The starting design is a 92-residue helical minibinder that lays its first and fourth helices against a WXG100 family type VII secretion target from Nocardioides.

Target sequence: MPEVGGDLETLRNLHKGLGELGDQAQDMKSKGDGHLNQAVWKGHNADKFRSAWNDFKPAFDKLQTALHEGRDDVRTQHNNIAAATGESASI

Starting design: SEKREILRGGYEFFQPPLAEIFGLSEQTIGDIFDKALDEADEDEDEEDIVERFFRALREEVERKKGGKDLLDEIKLRILRDLFIAFVRKATD

Folding the sequences together gives this model.
């Protein structure tokens, strides 16, 4: 059974990780554009891939938003627990 | 095949982020992907190949970390679903 301090540490790690993954999702979108602009891949399949990529890109924005909203929910849970138990300062 | 070529292109797109996110070499991830492809039947759906790839990737992530990690589980699921969703759109 995790201790209260262990639960808060887990929530801090999750908060950081979700924020980072959301940032990484946006980075993947930007680097994917660069990759496709530089690629020499040609032909029908390459054209389908590029078209699909352009239609798919908003998914990275939605993913970043969802991950950062999840991060914010974790922060709220952490801070509520910390306040209720007299633990460390808020994150 | 056309779908397999698109799958390989998608893999090449996802390999660098996977390596960075999980701290694995691109060679290690490539070996896992090649094995998932080599095990595939000729008519196997690309989604099933991606699923097999991510199951093996999970095992390697857990081996490197020395056990299961909640954040890694979340990342693996999200990246798998993202990769599958892209492959489906690109092969539609």
């Amino acid at each position: 059974m995790p201790e209260v301090g262990g639960d808060l540490e887990t929530l801090r790690n999750l908060h950081k990780g979700l924020g980072e993954l959301g940032d990484q999702a946006q980075d993947m979108k930007s680097k994917g554009d660069g990759h496709l602009n530089q690629a020499v891949w040609k032909g029908h399949n390459a054209d389908k891939f590029r078209s699909a990529w352009n239609d798919f890109k908003p998914a990275f924005d939605k993913l970043q938003t969802a991950l950062h909203e999840g991060r914010d929910d974790v922060r709220t849970q952490h801070n509520n627990i910390a306040a209720a138990t007299g633990e460390s300062a808020s994150i | 095949s056309e779908k397999r070529e698109i799958l390989r292109g998608g893999y090449e797109f996802f390999q660098p982020p996977l390596a960075e996110i999980f701290g694995l070499s691109e060679q290690t991830i490539g070996d896992i992907f090649d094995k998932a492809l080599d095990e595939a039947d000729e008519d196997e759906d690309e989604e099933d190949i991606v699923e097999r790839f991510f199951r093996a990737l999970r095992e390697e992530v857990e081996r490197k970390k020395g056990g299961k990690d909640l954040l890694d589980e979340i990342k693996l699921r999200i990246l798998r679903d993202l990769f599958i969703a892209f492959v489906r759109k690109a092969t539609d």

The site is largely helical, with a hydrophobic stretch formed by the target's Leu21, Met28, Phe49, Trp53, Phe56, Phe60 and Leu63. The binder covers it with Phe13, Phe14 and Pro17 from helix 1 and Lys75, Ile78, Leu79, Leu82, Ala85, Phe86 and Lys89 from helix 4. At one end, its Glu2 and Glu5 make polar contacts with the target's Trp41, Asn45 and Lys48. All structures and effects here are computed, by modelling each complex and comparing the interfaces, and none is measured. Each variant is built on the best design so far and judged against it.

The first variant is F13G/K89F. The binder's Phe13 rests against the target's Gly32, Phe49 and Trp53, and Lys89 lies along Ala52, Asp55 and Phe56. The predicted effect is strongly negative. No reliable placement of the binder emerges. Glycine would leave a cavity and loosen helix 1, though either replacement could be responsible.

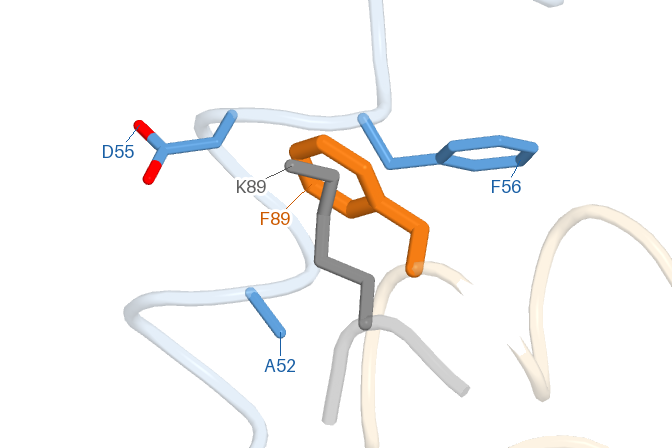
K89F beside the target's Ala52, Asp55 and Phe56, with the old side chain gray, the new one orange and target residues blue. Only one of the repeated predictions is pictured each time, with dashes for its possible hydrogen bonds; the description keeps to bonds found in a majority of the models.

In G10F/I21M, the binder's Gly10 only grazes the target's Phe49, while Ile21 meets Gln24. Predicted binding is weaker. Phe10 reaches the target's Phe49, Trp53 and Phe56, and Met21 adds Leu21, but the binder's Glu5 loses its hydrogen bond and packing with Trp41. The added bulk may shift helix 1 at the expense of that polar contact.

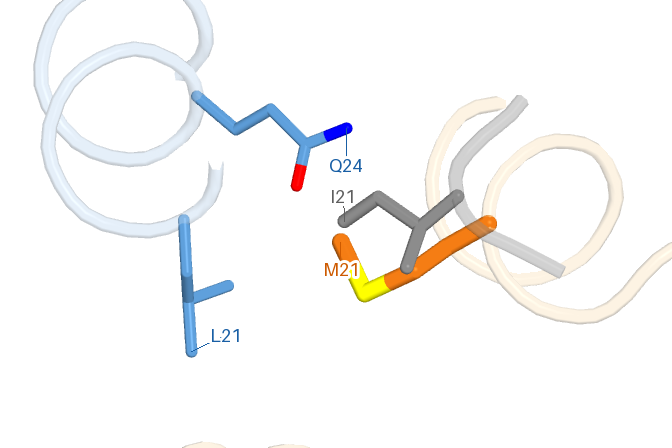
I21M with the target's Leu21 and Gln24.

E5D/I6V shortens two adjacent side chains. Glu5 hydrogen-bonds to the target's Trp41 and Asn45, and Ile6 brushes Asn45 and Phe49. The pair is predicted to destabilize the complex severely. The binder's position becomes uncertain, perhaps because aspartate keeps the charge but lacks the reach for those bonds, although valine may contribute.

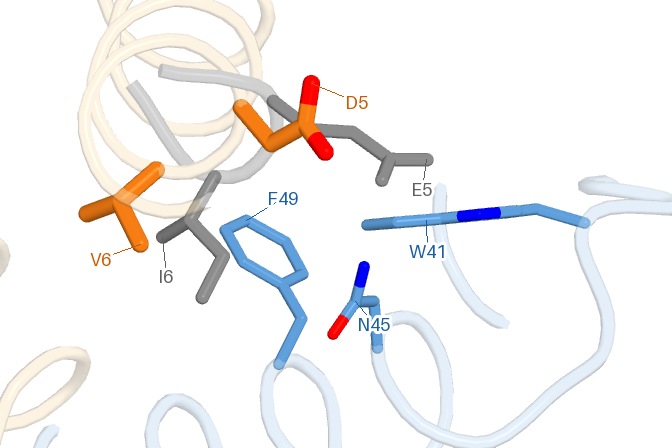
E5D/I6V with the target's Trp41, Asn45 and Phe49.

P17S replaces a helix 1 proline that sits against the target's Met28. This variant is predicted to bind more tightly and becomes the best design so far. Serine keeps the Met28 contact, while the binder's Phe14 gains the target's Phe60 and its Glu20 forms a salt bridge with Lys31. Restoring a backbone amide hydrogen probably lets the helix settle more favorably.

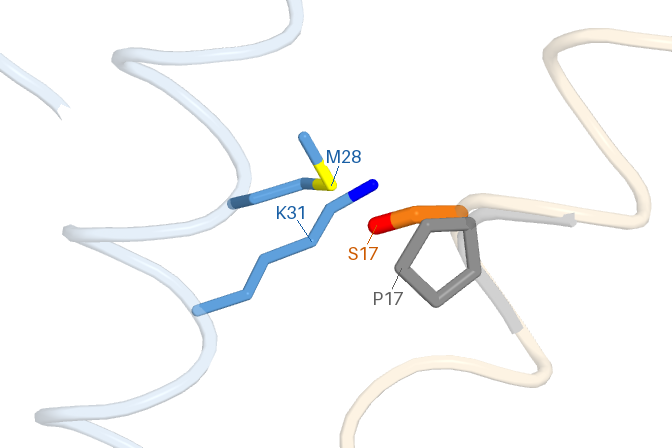
P17S with the target's Met28 and Lys31.

V87A/A90V alters the end of helix 4, where Val87 has no consistent partner and Ala90 skims the target's Lys48 and Ala52. Predicted binding is essentially unchanged, and the pair is not kept. Val90 settles against Ala52 and helix 1 gains some packing, but the binder's Leu79 leaves Met28, so the changes may cancel.

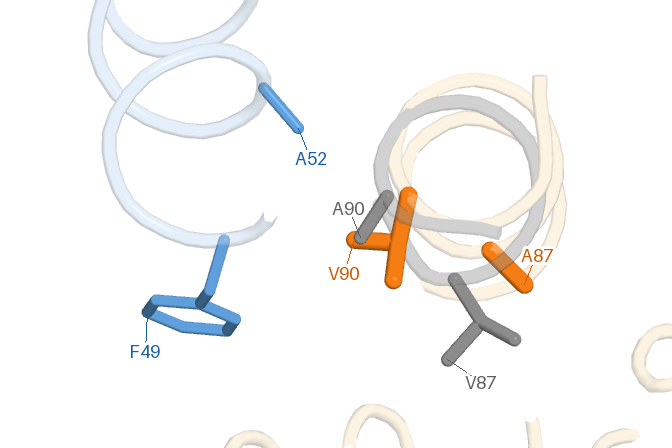
V87A/A90V with the target's Phe49 and Ala52.

S17P/L71E restores the proline beside the target's Met28 and replaces a leucine lying over its Gly17. The combination is predicted to impair binding greatly. Both contacts persist, but Glu71 sits near the target's Glu20. Repulsion there probably adds to the cost of the proline, even though the binder's Lys75 gains a salt bridge to the same glutamate.

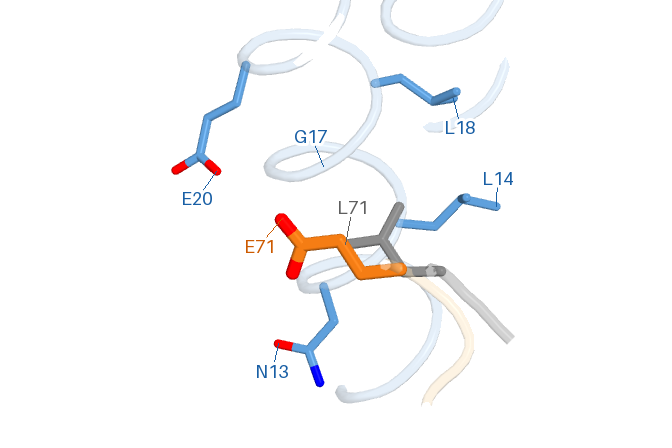
L71E with the target's Leu14, Gly17, Leu18 and Glu20.

In D48E/A85G, the binder's Asp48 lies on helix 3, outside the interface, and Ala85 touches the target's Phe56. The predicted effect is neutral, so the serine design stands. Glu48 finds no partner and Gly85 almost loses Phe56, suggesting that the alanine's methyl group contributes little.

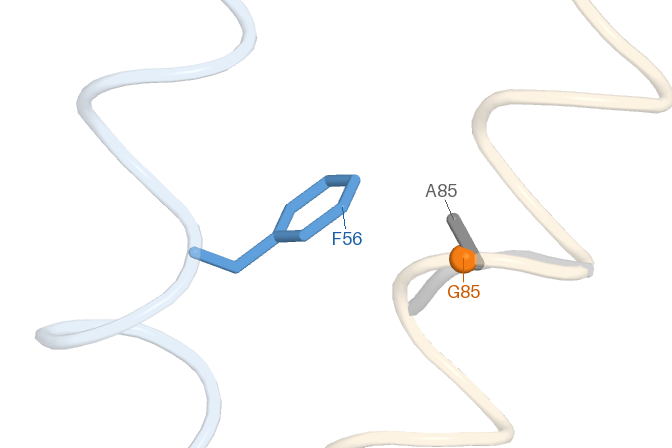
A85G with the target's Phe56.

F14A/I78F removes one ring and adds another. The binder's Phe14 contacts the target's Met28 and Phe60, and Ile78 contacts Leu63. Predicted binding is much weaker. Phe78 extends to Leu67, but Ala14 scarcely reaches Met28, and the binder's Leu79 and Leu82 lose Met28 and Leu63, respectively. A hole at position 14, crowding at 78, or both could be responsible.

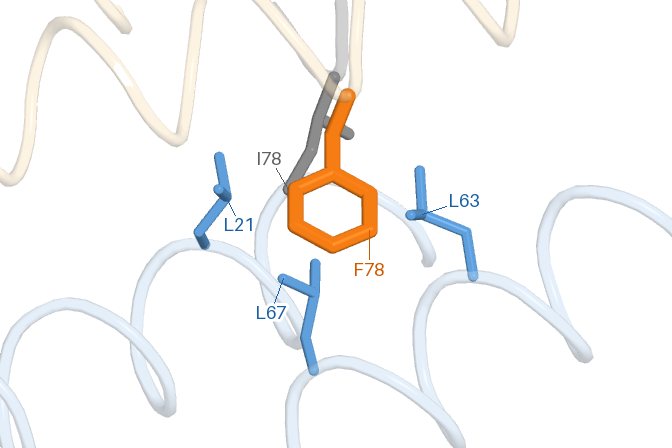
I78F with the target's Leu21, Leu63 and Leu67.

E2R reverses the charge of a residue that lies against the target's Asn45 and, in the starting design, pairs with Lys48. This replacement alone is predicted to destabilize the complex substantially. Arg2 loses Asn45 and puts a positive charge near Lys48, making repulsion the likely cause.

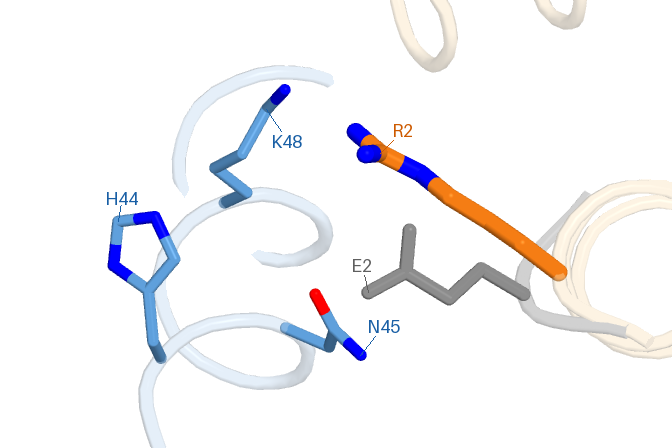
E2R with the target's His44, Asn45 and Lys48.

E12F/P16E changes two helix 1 residues, neither of which has a lasting contact with the target. The predicted effect is positive, and both are carried forward alongside Ser17. Phe12 lies against the target's His35, and Glu16 forms a salt bridge with Lys31. The binder's Phe14 also gains Trp53, and Leu82 gains Met28. The new contacts and the removal of another proline may all help, but their shares cannot be separated.

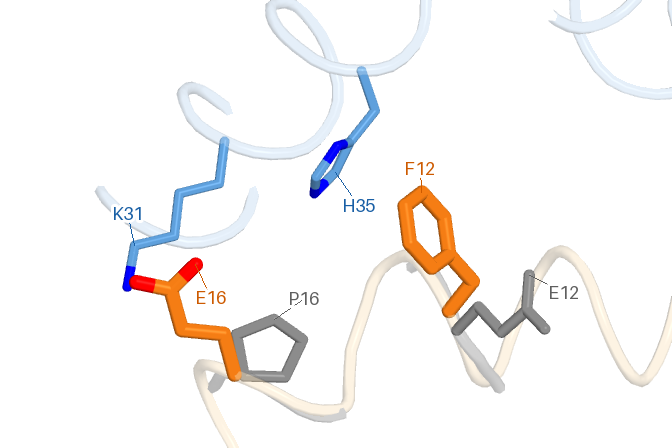
E12F/P16E with the target's Lys31 and His35.

L79R replaces a helix 4 leucine in contact with the target's Met28. The variant is predicted to bind far more weakly. No dependable arrangement of the complex is found, probably because a long, charged side chain is costly to bury in this nonpolar patch.

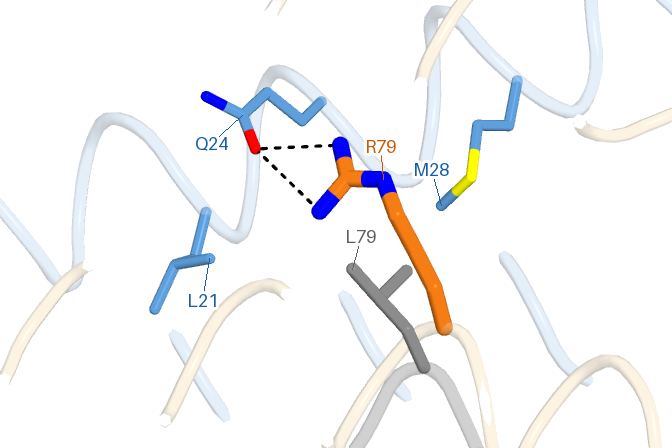
L79R with the target's Leu21, Gln24 and Met28.

K89I acts on the lysine that now runs along the target's Ala52 and Asp55. It is predicted to impair binding. Isoleucine touches Ala52 and Phe56 but leaves Asp55, and helix 1 rearranges, with Phe13 losing the target's Phe49 and Phe14 trading Met28 and Trp53 for Phe56. Lysine's flexible stem and positive tip seem better suited to a border that is partly nonpolar and partly acidic.

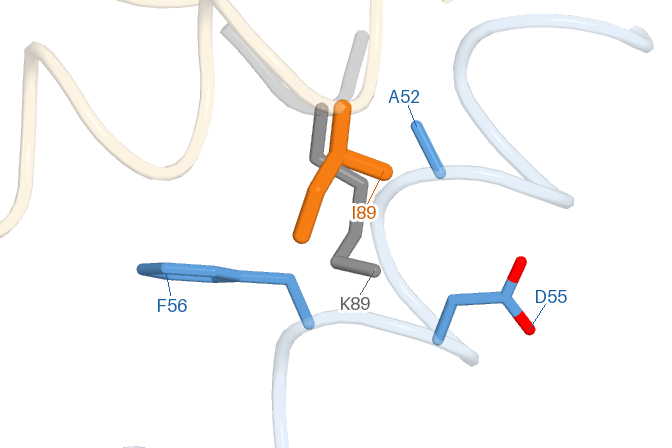
K89I with the target's Ala52, Asp55 and Phe56.

A36V enlarges a helix 2 residue that makes no regular contact with the target. Predicted binding stays about the same, and the replacement is not adopted. Valine is likewise out of reach of the target, which probably explains the indifference.

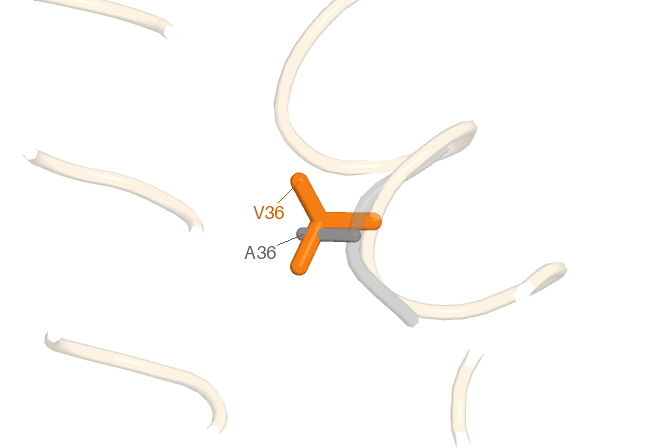
A36V, with no target residue near enough to be drawn.

E5V/K75F makes two polar residues hydrophobic. Glu5 supplies hydrogen bonds to the target's Trp41 and Asn45, and Lys75 leans on Leu21. The predicted effect is large and negative. Phe75 covers Gly17 and Leu21, but Val5 has no stable partner, and the binder's Phe14 loses Trp53 and Phe60. Together with E5D/I6V, this points to a need for glutamate at position 5, although neither variant isolates it.

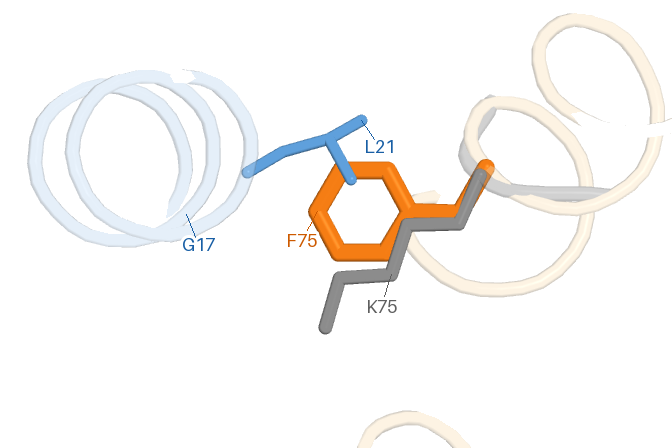
K75F with the target's Gly17 and Leu21.

In F13L/A85D, the binder's Phe13 is surrounded by the target's Gly32, His35, Leu36, Phe49 and Trp53, and Ala85 adjoins Phe56. The pair is predicted to stabilize the complex and joins the best design so far. Leu13 keeps those neighbors except His35, which now hydrogen-bonds to the binder's Glu16, and Ile6 gains Phe49. Leucine may fill the pocket while freeing the histidine. Asp85 still touches Phe56, and its own contribution is unknown.

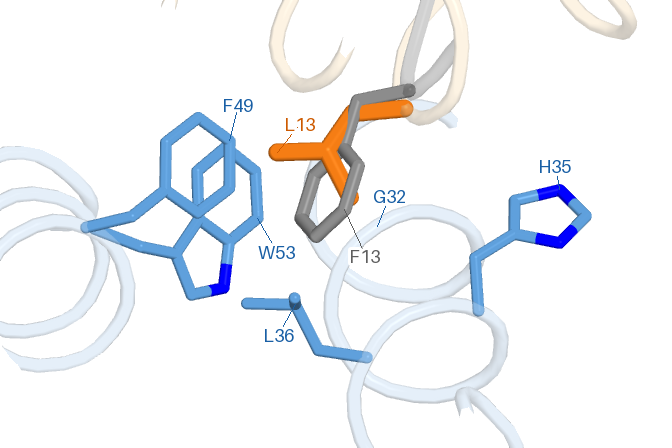
F13L with the target's Gly32, His35, Leu36, Phe49 and Trp53.

D85M/F86A changes the new aspartate beside the target's Phe56 and a phenylalanine nestled among Phe49, Ala52, Trp53 and Phe56. Predicted binding becomes far weaker. Both new residues contact only Phe56, and the binder's Ile6 loses Phe49. The missing ring is the likelier cause, since methionine next door does not refill its place in the aromatic cluster.

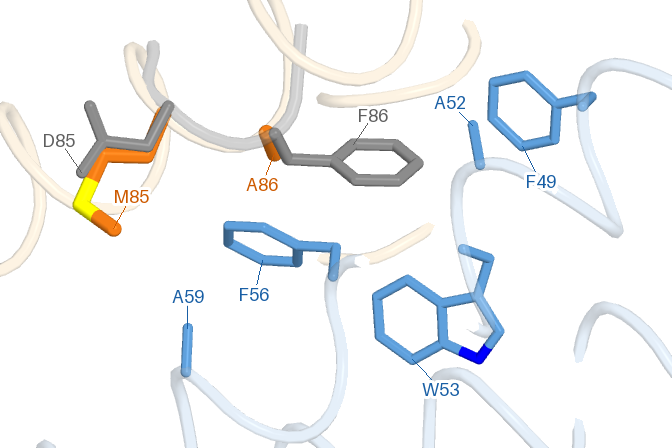
D85M/F86A with the target's Phe49, Ala52, Trp53 and Phe56.

L13E replaces the leucine enclosed by the target's Gly32, Leu36, Phe49 and Trp53. It is predicted to impair binding sharply. Glu13 retains much of the packing and hydrogen-bonds to His35, but the binder's Glu16 loses its own bond to that histidine. An exchanged hydrogen bond probably cannot repay the cost of stripping water from a carboxylate in a hydrophobic pocket.

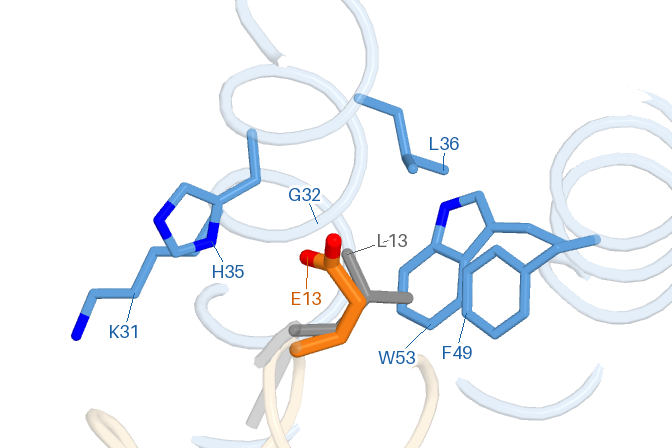
L13E with the target's His35, Leu36, Phe49 and Trp53.

F14S/L82K alters two central residues. The binder's Phe14 contacts the target's Met28, Trp53 and Phe60, and Leu82 contacts Met28, Phe56, Phe60 and Leu63. The complex is predicted to be greatly destabilized. Ser14 only brushes Met28, and Lys82 keeps just Leu63. Both helices lose hydrophobic packing, so either replacement could account for the result.

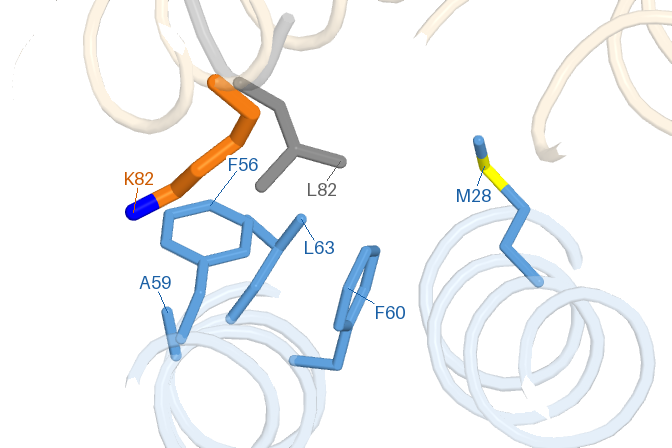
L82K with the target's Met28, Phe56, Phe60 and Leu63.

E16L/E20P replaces the two binder glutamates that pair with the target's Lys31, of which Glu16 also hydrogen-bonds to His35. The variant is predicted to bind more weakly. Leu16 rests on His35, Pro20 has no steady partner, and the binder's Phe14 loses Trp53 and Phe60. The lost salt bridges and a proline in the helix are both plausible causes.

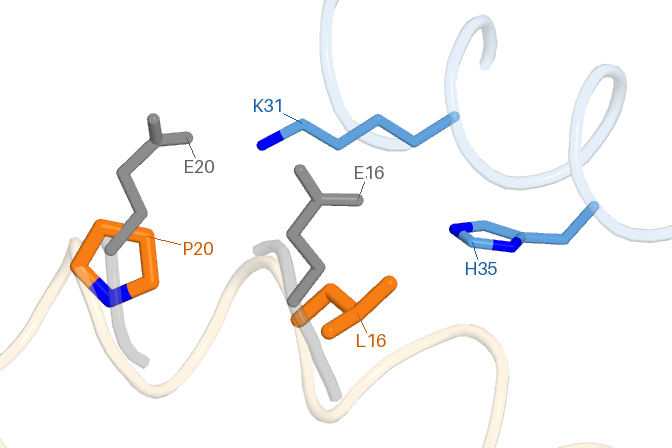
E16L/E20P with the target's Lys31 and His35.

The best design overall carries E12F/F13L/P16E/P17S/A85D. Its interface is modelled with confidence, and its predicted binding is much stronger than that of the starting design.

Final design: SEKREILRGGYFLFQESLAEIFGLSEQTIGDIFDKALDEADEDEDEEDIVERFFRALREEVERKKGGKDLLDEIKLRILRDLFIDFVRKATD

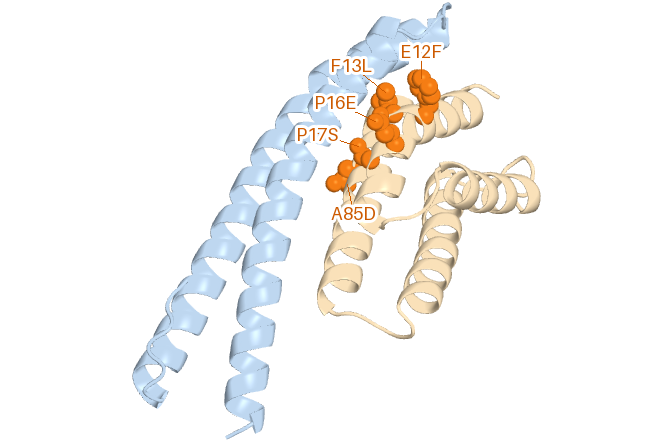
The whole final complex, with the target pale blue, the binder pale orange and the side chains that differ from the start as orange spheres.

Against this target, the predictions favor a hydrophobic center with matched polar residues around it. The binder's Leu13, Phe14, Leu79, Leu82 and Phe86 carry the center, covering the target's Met28, Phe49, Trp53, Phe56 and Phe60, while Ile78 meets Leu63. These positions appear to need sizeable nonpolar side chains. Charge is disfavored at 13 and 79 even as a lone replacement, whereas the evidence for 14, 82 and 86 comes from paired replacements.

Around the center, the predictions favor glutamate at binder position 2 near the target's Lys48, at 5 for Trp41 and Asn45, and at 16 and 20 for Lys31, with Glu16 also reaching His35. Phe12 beside His35 belongs to a favorable pair, lysine is preferred to isoleucine at 89 near Asp55, and serine is preferred to proline at 17. Position 85 appears tolerant, and the replacements tried on helices 2 and 3 offer no gain. The features to avoid are proline in this stretch of helix 1, cavities or buried charges in the center, like charges facing the target's Lys48 or Glu20, and extra bulk that gains local contacts while displacing established ones.